Mutations in a nanobody designed against a Gigasporaceae thioredoxin domain-containing protein

The site on this thioredoxin domain-containing protein from Gigasporaceae mixes charged side chains with a few hydrophobic ones across helices, strands and loops. A binder has to cover such a surface while compensating for the water it strips from polar groups. All structures and binding effects described here came from computational prediction, not from laboratory tests.

Target sequence: MVEKIEIKEPNNFDEKINDIVKNYSGKNIYVLIYGDWCPDCRNADPIINRHIEKKTNSVLVKASVGERPDISKRYVNSLYKHHSRIRLRKIPTLIKWSANQVNDKHLVENECENEKLLTEFFSD

Starting nanobody sequence: EVQLVESGGGLVQAGDSLRLSCTASGRFSSIDAMAWFRQAPGKEREFVSVIFWDDGGTDYADSVRGRFSISADSAKNTVYLQMNSLKPEDTAVYYCAVDVYVSPSSGVSSLLEMHWGQGTQVTVSS

Predicted structure:
């Protein structure tokens, strides 16, 4: 069973991801940036889960962008948008979170529903 | 593999301008985006600016908006950062970053990878 951890507040991401990297040393860590309101995220979720469940030495960190962007919520999206390791452009975004913070691999939006790309993404 | 070479840093006075450049080379299919981050001593690396290769779209950190301008020469795989009206708080090592699509060894799909340069020092004296 793949361990799944949610981060619901973007402000908590850096603290929580650092703790996860320490607590799950030796496991493959994947980060999924999503929004509950996003149809592409809902479509990708079952597909991503099917692929990652084959990698039992893994942790999936599900990080919510929060509520749908509007004037009052613009700041929340900005935190992931400018994050050095995320640089969020579109959701969903699935990231192979490397321990050395180098060469993190991403799947973005419709790529997260692509069987070939998911197979390659999880193959290493 | 993928290499980034930054240049253009130096020591300047408050109010001066500098232009940084960064060229991506090596084994990749295409560039998705290039960005600048900076890190002052004892601080976390922070976002400065990004430019996307597909539409030329740009974004900036609030602290540099209106003073810094990012541009690209897509034929040379090169990004530039024009830094105007420099302030002492702009002092940092500036890092170039690139998001590239590379062909996996299998040759079947292309994944997006993020790479960093070694950094160039910018020092702004008062």
């Amino acid at each position: 069973m793949v361990e799944k951890i949610e981060i619901k507040e973007p402000n908590n991401f850096d603290e929580k991801i650092n703790d996860i990297v320490k607590n799950y040393s030796g496991k493959n860590i994947y980060v999924l940036i999503y929004g509950d309101w996003c149809p592409d995220c809902r479509n990708a979720d079952p597909i991503i889960n099917r692929h990652i469940e084959k990698k039992t030495n893994s942790v999936l960190v599900k990080a919510s962008v929060g509520e749908r962007p509007d004037i009052s919520k613009r700041y929340v999206n900005s935190l992931y948008k400018h994050h050095s390791r995320i640089r969020l452009r579109k959701i969903p975004t699935l990231i192979k979170w490397s321990a050395n913070q180098v060469n993190d691999k991403h799947l973005v939006e419709n790529e997260c529903e692509n069987e070939k790309l998911l197979t390659e993404f999880f193959s290493d | 593999e993928v290499q980034l070479v930054e240049s253009g840093g130096g020591l300047v006075q408050a109010g001066d301008s500098l232009r940084l450049s960064c060229t991506a080379s090596g084994r990749f299919s295409s560039i998705d985006a290039m960005a600048w981050f900076r890190q002052a001593p004892g601080k976390e690396r922070e976002f400065v600016s990004v430019i996307f290769w597909d539409d030329g779209g740009t974004d900036y950190a609030d602290s540099v908006r209106g003073r810094f301008s990012i541009s690209a020469d897509s034929a040379k795989n090169t990004v530039y950062l024009q830094m105007n009206s420099l302030k002492p708080e702009d002092t940092a090592v500036y890092y170039c970053a690139v998001d590239v699509y590379v062909s996996p060894s299998s040759g079947v799909s292309s994944l997006l990878e993020m790479h960093w340069g070694q950094g160039t020092q910018v020092t702004v004296s008062s």

Numbering is sequential along each chain, without an antibody scheme. All mutations were in the nanobody, and each mutant was built on and compared with the current lead, the best design up to that point.

The first mutant was L112→M, in CDR3. The starting design had no reliable pose, so no contacts could be assigned to the leucine. The bottom line was improved predicted binding, and this mutant became the current lead. M112 packed against target H106 and formed a backbone-to-backbone hydrogen bond with it. An unbranched side chain may have let the loop settle more easily against this target strand.

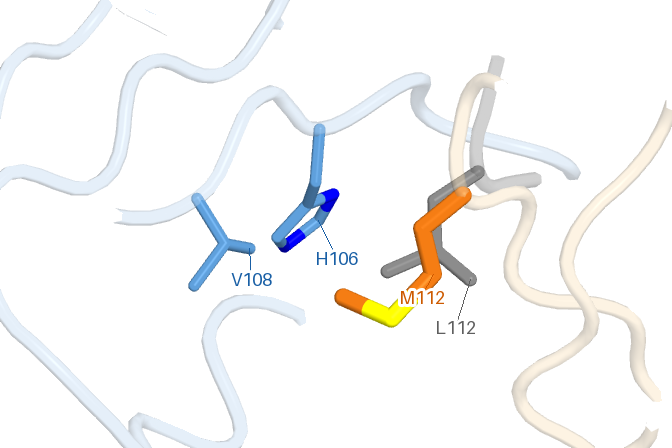
L112→M near target H106 and V108, with the old side chain gray, the new one orange and target residues blue. Dashes in these pictures mark polar contacts in a single prediction; some don't hold up in repeat predictions, and the text doesn't count them.

D59→G + S109→T changed a CDR2 aspartate that formed a salt bridge with target K81 and a hydrogen bond with H82, and a CDR3 serine that lay against target L117. There was reason to expect much weaker binding, and the pair was dropped. No dependable pose emerged. Glycine could replace neither polar interaction, although the added methyl of threonine might also have crowded the interface.

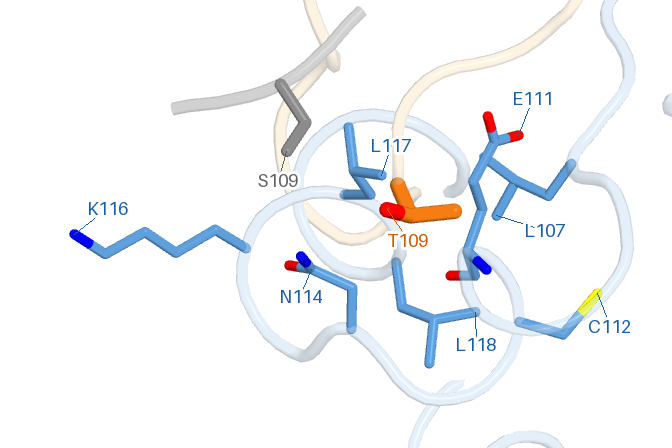
S109→T overlaid on the earlier pose, near target L107, E111, K116 and L117.

S106→G + S110→N replaced CDR3 serines that only grazed target E120 and L117, respectively. The variant was predicted to bind about as strongly as the lead and was not kept. G106 had no persistent contact, N110 still brushed L117, and nanobody M114 gained packing against target R85. Both serines appeared peripheral in this pose.

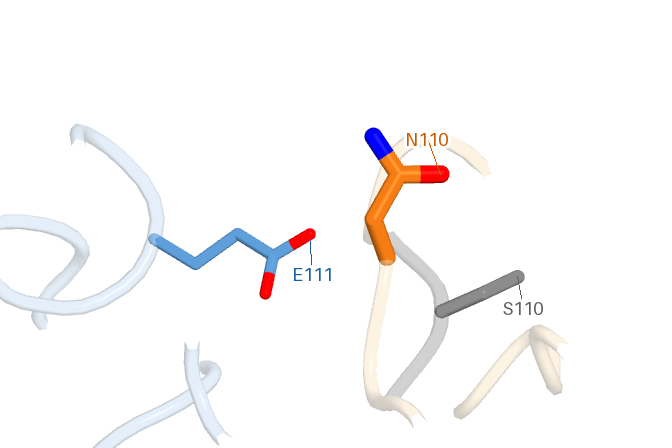
S110→N near target E111.

S106→G was also made alone, removing the serine that brushed target E120. What it produced in the model was essentially unaltered binding, and the lead stayed. The glycine again had no stable partner. Nanobody M114 gained contact with target R85 while M112 lost its packing on target H106, suggesting a small rearrangement with no net benefit.

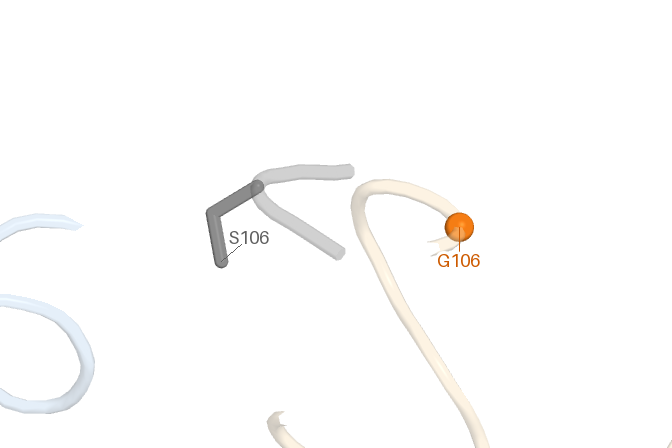
S106→G, with the old nanobody overlaid on the new pose and no target residue close enough to be drawn.

D59→L + E113→F altered the aspartate paired with target K81 and H82, and a CDR3 glutamate in marginal contact with target D104 and K105. The computed bottom line was much poorer binding, so neither was retained. The complex could not be placed with confidence. Both mutants lacking D59 had fared badly, consistent with a need for its carboxylate, but each carried a second mutation that could share the blame.

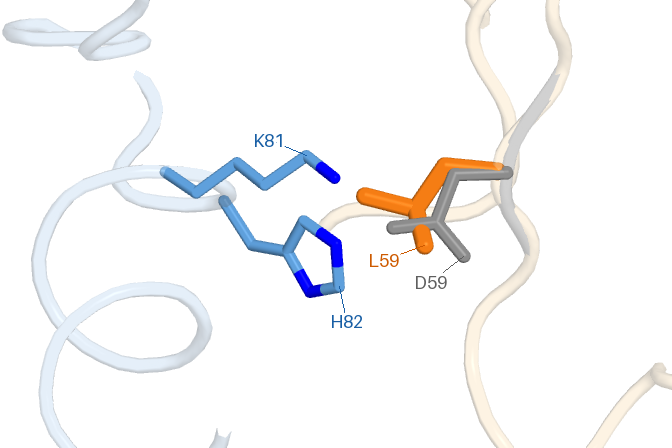
D59→L overlaid on the earlier pose, near target K81 and H82.

M114→N changed a CDR3 methionine that packed against target R87 and H106 and hydrogen-bonded, backbone to backbone, with N103. There was reason to expect weaker binding, and methionine was kept. The mutant had no reliable pose. A short, polar amide was probably a poor substitute for a long nonpolar chain lying against arginine and histidine.

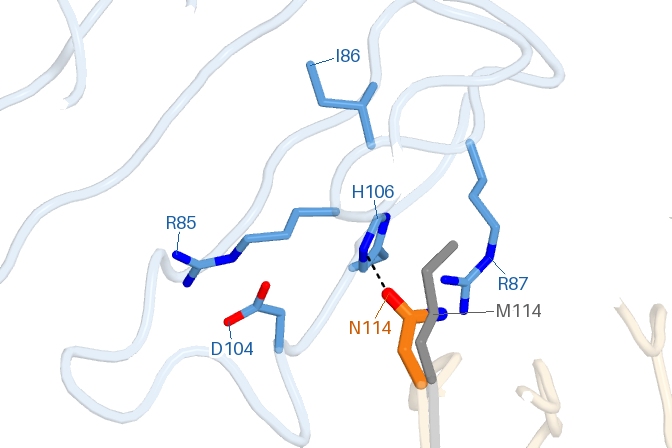
M114→N near target R85, I86, R87, D104 and H106.

S110→T + M114→Y combined a change at the serine grazing target L117 with another at the methionine against target R87 and H106. This variant was predicted to bind far less strongly and was set aside. Its pose was uncertain. The rigid tyrosine ring may not have fitted the methionine's space, although this pair alone could not separate the two effects.

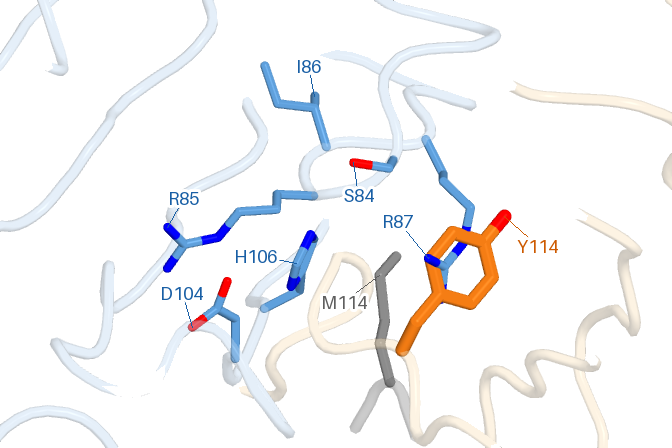
M114→Y overlaid on the earlier pose, among target S84 to R87, D104 and H106.

P104→T replaced a CDR3 proline that rested against target E120. What it produced was tighter predicted binding, and it joined M112 in the current lead. T104 still packed against E120, and nanobody M114 gained contact with target R85. Releasing the proline's backbone constraint may have helped the loop seat itself, but the contacts did not establish a cause.

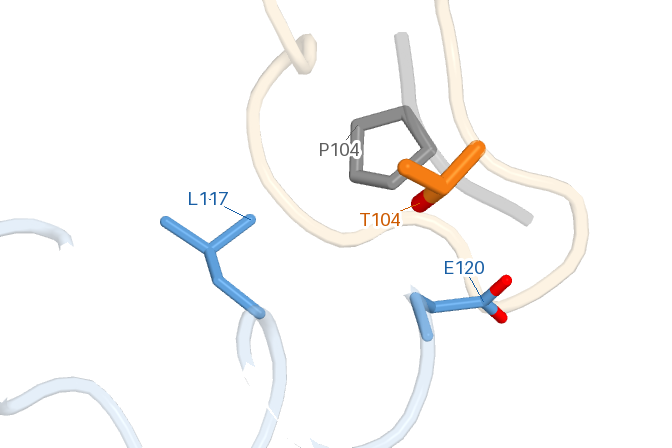
P104→T near target L117 and E120.

M114→F was made in this lead, where the methionine packed against target R85, R87 and H106 and shared a backbone hydrogen bond with D104. The bottom line was far poorer predicted binding, and the lead was unchanged. No convincing pose was found. Since phenylalanine is also nonpolar, the result suggested that shape and flexibility mattered as well as hydrophobicity.

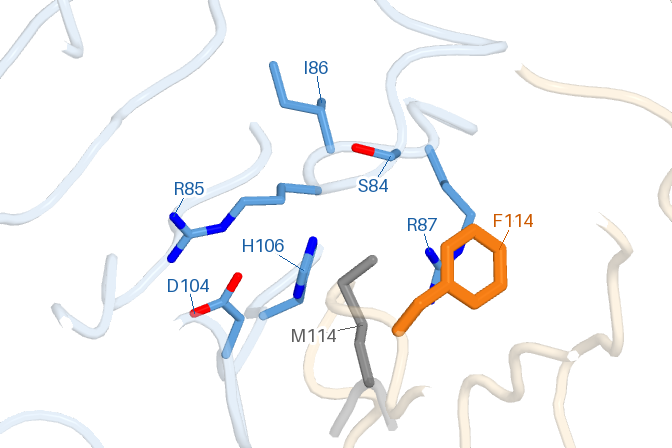
M114→F overlaid on the earlier pose, among target S84 to R87, D104 and H106.

M114→Y, this time alone, replaced the same methionine against target R85, R87 and H106. There was reason to expect much weaker binding, and it was discarded. The pose was again unresolved. Tyrosine was therefore damaging without S110→T, probably because its ring presented the same steric problem as phenylalanine.

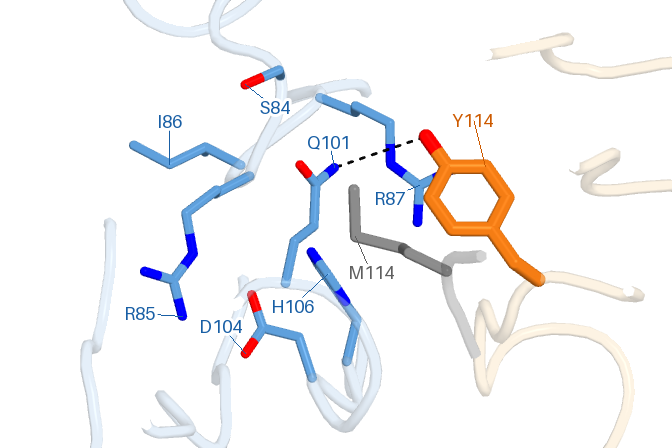
M114→Y among target S84 to R87, Q101, D104 and H106.

L111→P changed a CDR3 leucine that packed against target L107, L117, E120 and F121. The variant was predicted to bind far less strongly and was not pursued. It lacked a trustworthy pose. Proline would reach less of this largely hydrophobic patch and could distort the backbone next to M112, which paired with the target strand.

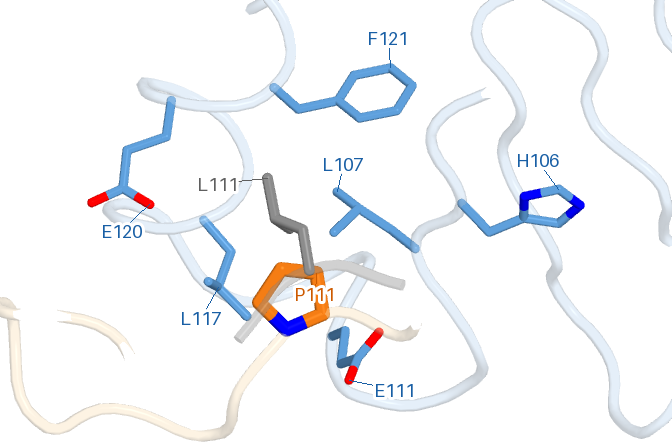
L111→P near target H106, L107, L117, E120 and F121.

D54→L replaced a CDR2 aspartate that formed a salt bridge with target R89. What it produced was much weaker modelled binding, so aspartate remained. No reliable pose survived. Leucine is broadly similar in shape but uncharged, which pointed to the charge pairing as the important feature.

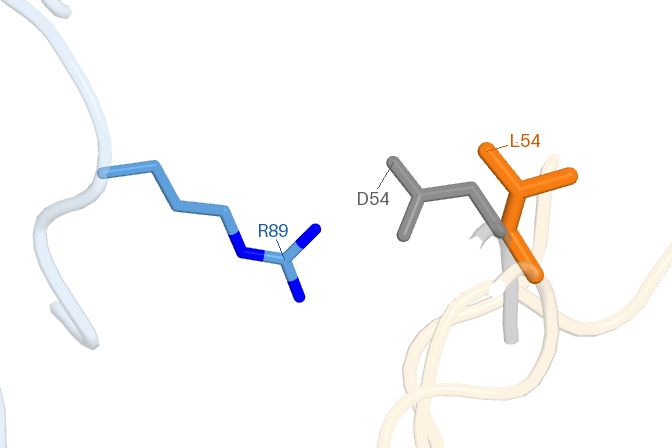
D54→L near target R89.

E113→T shortened the CDR3 glutamate, which in this lead packed against target K105. The bottom line was predicted binding largely unaffected, and glutamate was retained. Threonine made the same packing contact. The glutamate had no salt bridge to lose at this stage, which may explain the tolerance.

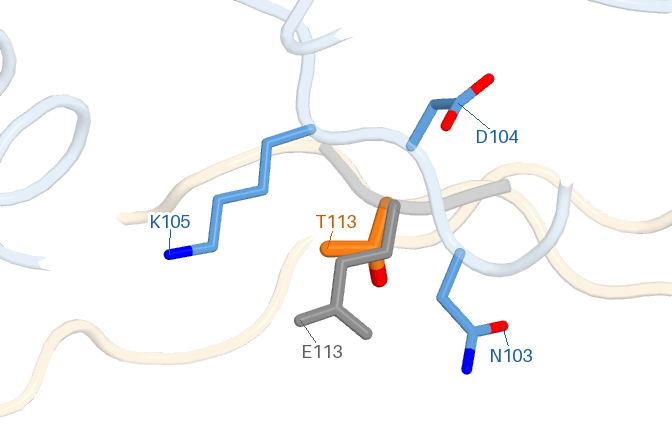
E113→T near target N103, D104 and K105.

H115→P changed a CDR3 histidine that both packed against and hydrogen-bonded with target N103. There was reason to expect far weaker binding, and the mutation was dropped. The model gave no dependable placement. Proline lacks both the imidazole and a backbone NH, and it may have disrupted the loop's run along the target strand.

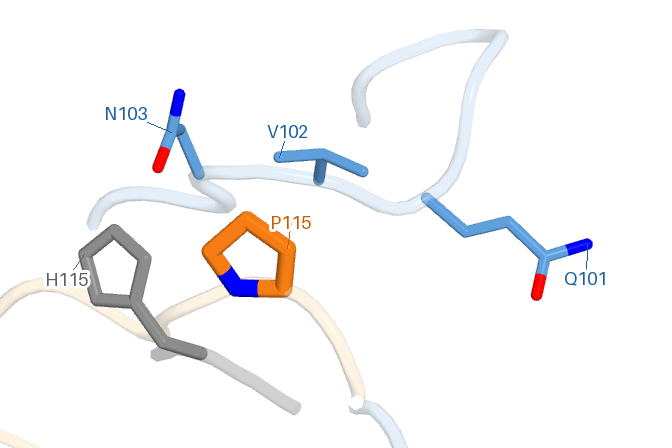
H115→P overlaid on the earlier pose, near target Q101, V102 and N103.

L111→R + M114→I replaced the leucine on the target patch around L107 and F121, and the methionine against target R85, R87 and H106. The variant was predicted to bind much less strongly and was not kept. Its pose was undetermined. Arginine would bring charge into a mostly nonpolar patch, and isoleucine is shorter and more branched than methionine, so either could have been responsible.

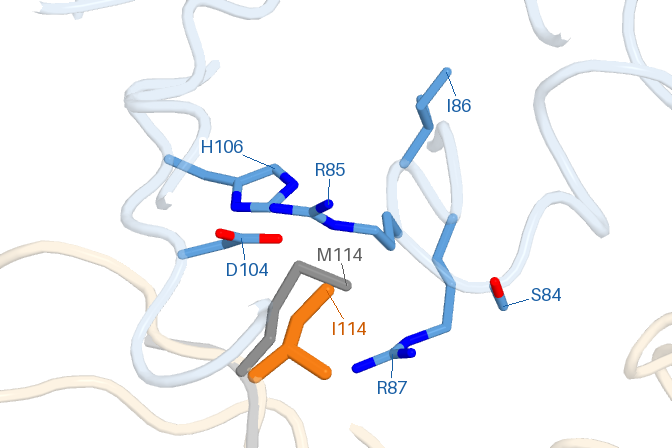
M114→I overlaid on the earlier pose, among target S84 to R87, D104 and H106.

V108→T + L111→I changed a CDR3 valine that grazed target K116, and the leucine against target L107, L117, E120 and F121. What the pair produced was much tighter predicted binding, and both mutations entered the current lead. T108 hydrogen-bonded with K116, while I111 kept L107, E120 and F121 and exchanged L117 for target K105. Nanobody E113 gained a salt bridge with K105, and M114 lost contact with target R85. Threonine added a hydroxyl within a valine-like shape, and isoleucine preserved hydrophobic packing. Either could have driven the gain, as neither was tested alone.

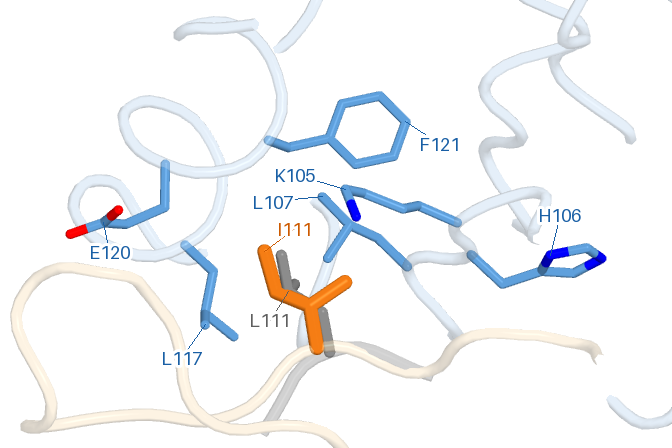
L111→I near target K105, H106, L107, L117, E120 and F121.

S110→T + M114→F altered the serine brushing target L117 and the methionine that now packed against target R87 and H106, with backbone hydrogen bonds to N103 and D104. The bottom line was much poorer predicted binding, and the lead stood. T110 still brushed L117. F114 kept R87 and the D104 bond but lost H106 and the N103 bond, and nanobody I111 lost its packing on target E120. Given the earlier result for M114→F alone, the ring was the likelier cause.

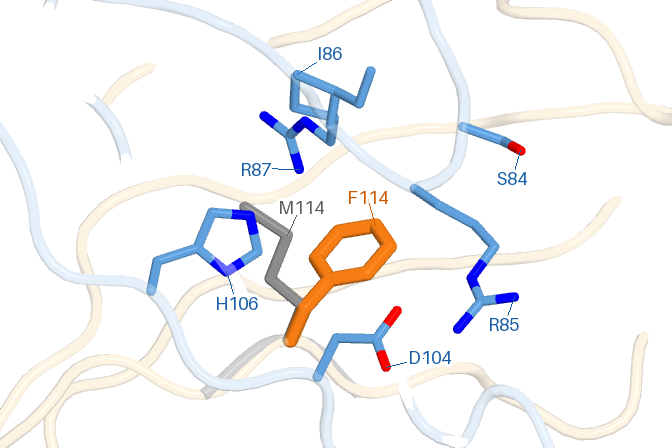
M114→F among target S84 to R87, D104 and H106.

The best design overall carried P104→T + V108→T + L111→I + L112→M. It was predicted to bind far better than the starting nanobody, with a confidently modelled interface.

Final nanobody sequence: EVQLVESGGGLVQAGDSLRLSCTASGRFSSIDAMAWFRQAPGKEREFVSVIFWDDGGTDYADSVRGRFSISADSAKNTVYLQMNSLKPEDTAVYYCAVDVYVSTSSGTSSIMEMHWGQGTQVTVSS

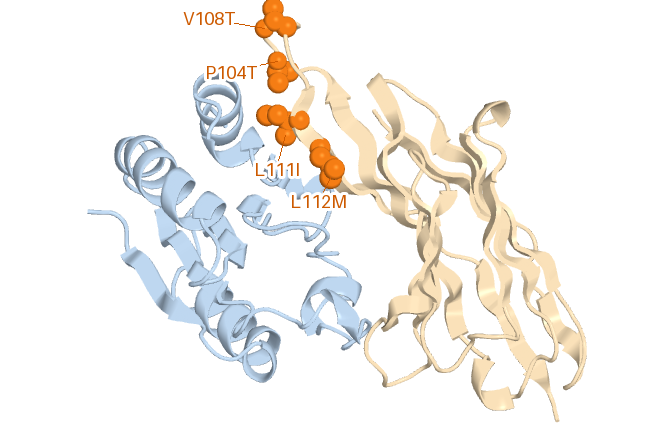
The final complex, with the target pale blue, the nanobody pale orange and side chains differing from the start as orange spheres.

The predictions favored a CDR3 that ran along target N103 to H106, with backbone hydrogen bonds from nanobody M112 and M114 and further contact from H115. Methionine was preferred over leucine at nanobody position 112, and position 114 appeared to need its long, flexible, nonpolar chain. At nanobody position 111, leucine or isoleucine suited the patch around target L107 and F121. The best design also set small hydroxyl-bearing residues against the neighboring helix, with nanobody T104 and S106 at target E120 and T108 at target K116.

Around this core, the favored design met basic target residues with carboxylates: nanobody D32 and D54 at R89, D59 at K81, D99 at R87 and E113 at K105. The evidence was clearest for D54, while D32 and D99 were never varied. Also untested were nanobody F37, F47 and W116, which packed against the target stretch from H82 to R87, F52 against target R89, and Y101 against target E111. Nanobody positions 106, 110 and 113 tolerated some substitutions in earlier leads. The predictions argued against aromatic rings or a short polar residue at 114, proline at 111 or 115, loss of the charge at 54 and, less certainly, loss of the charge at 59 or arginine at 111.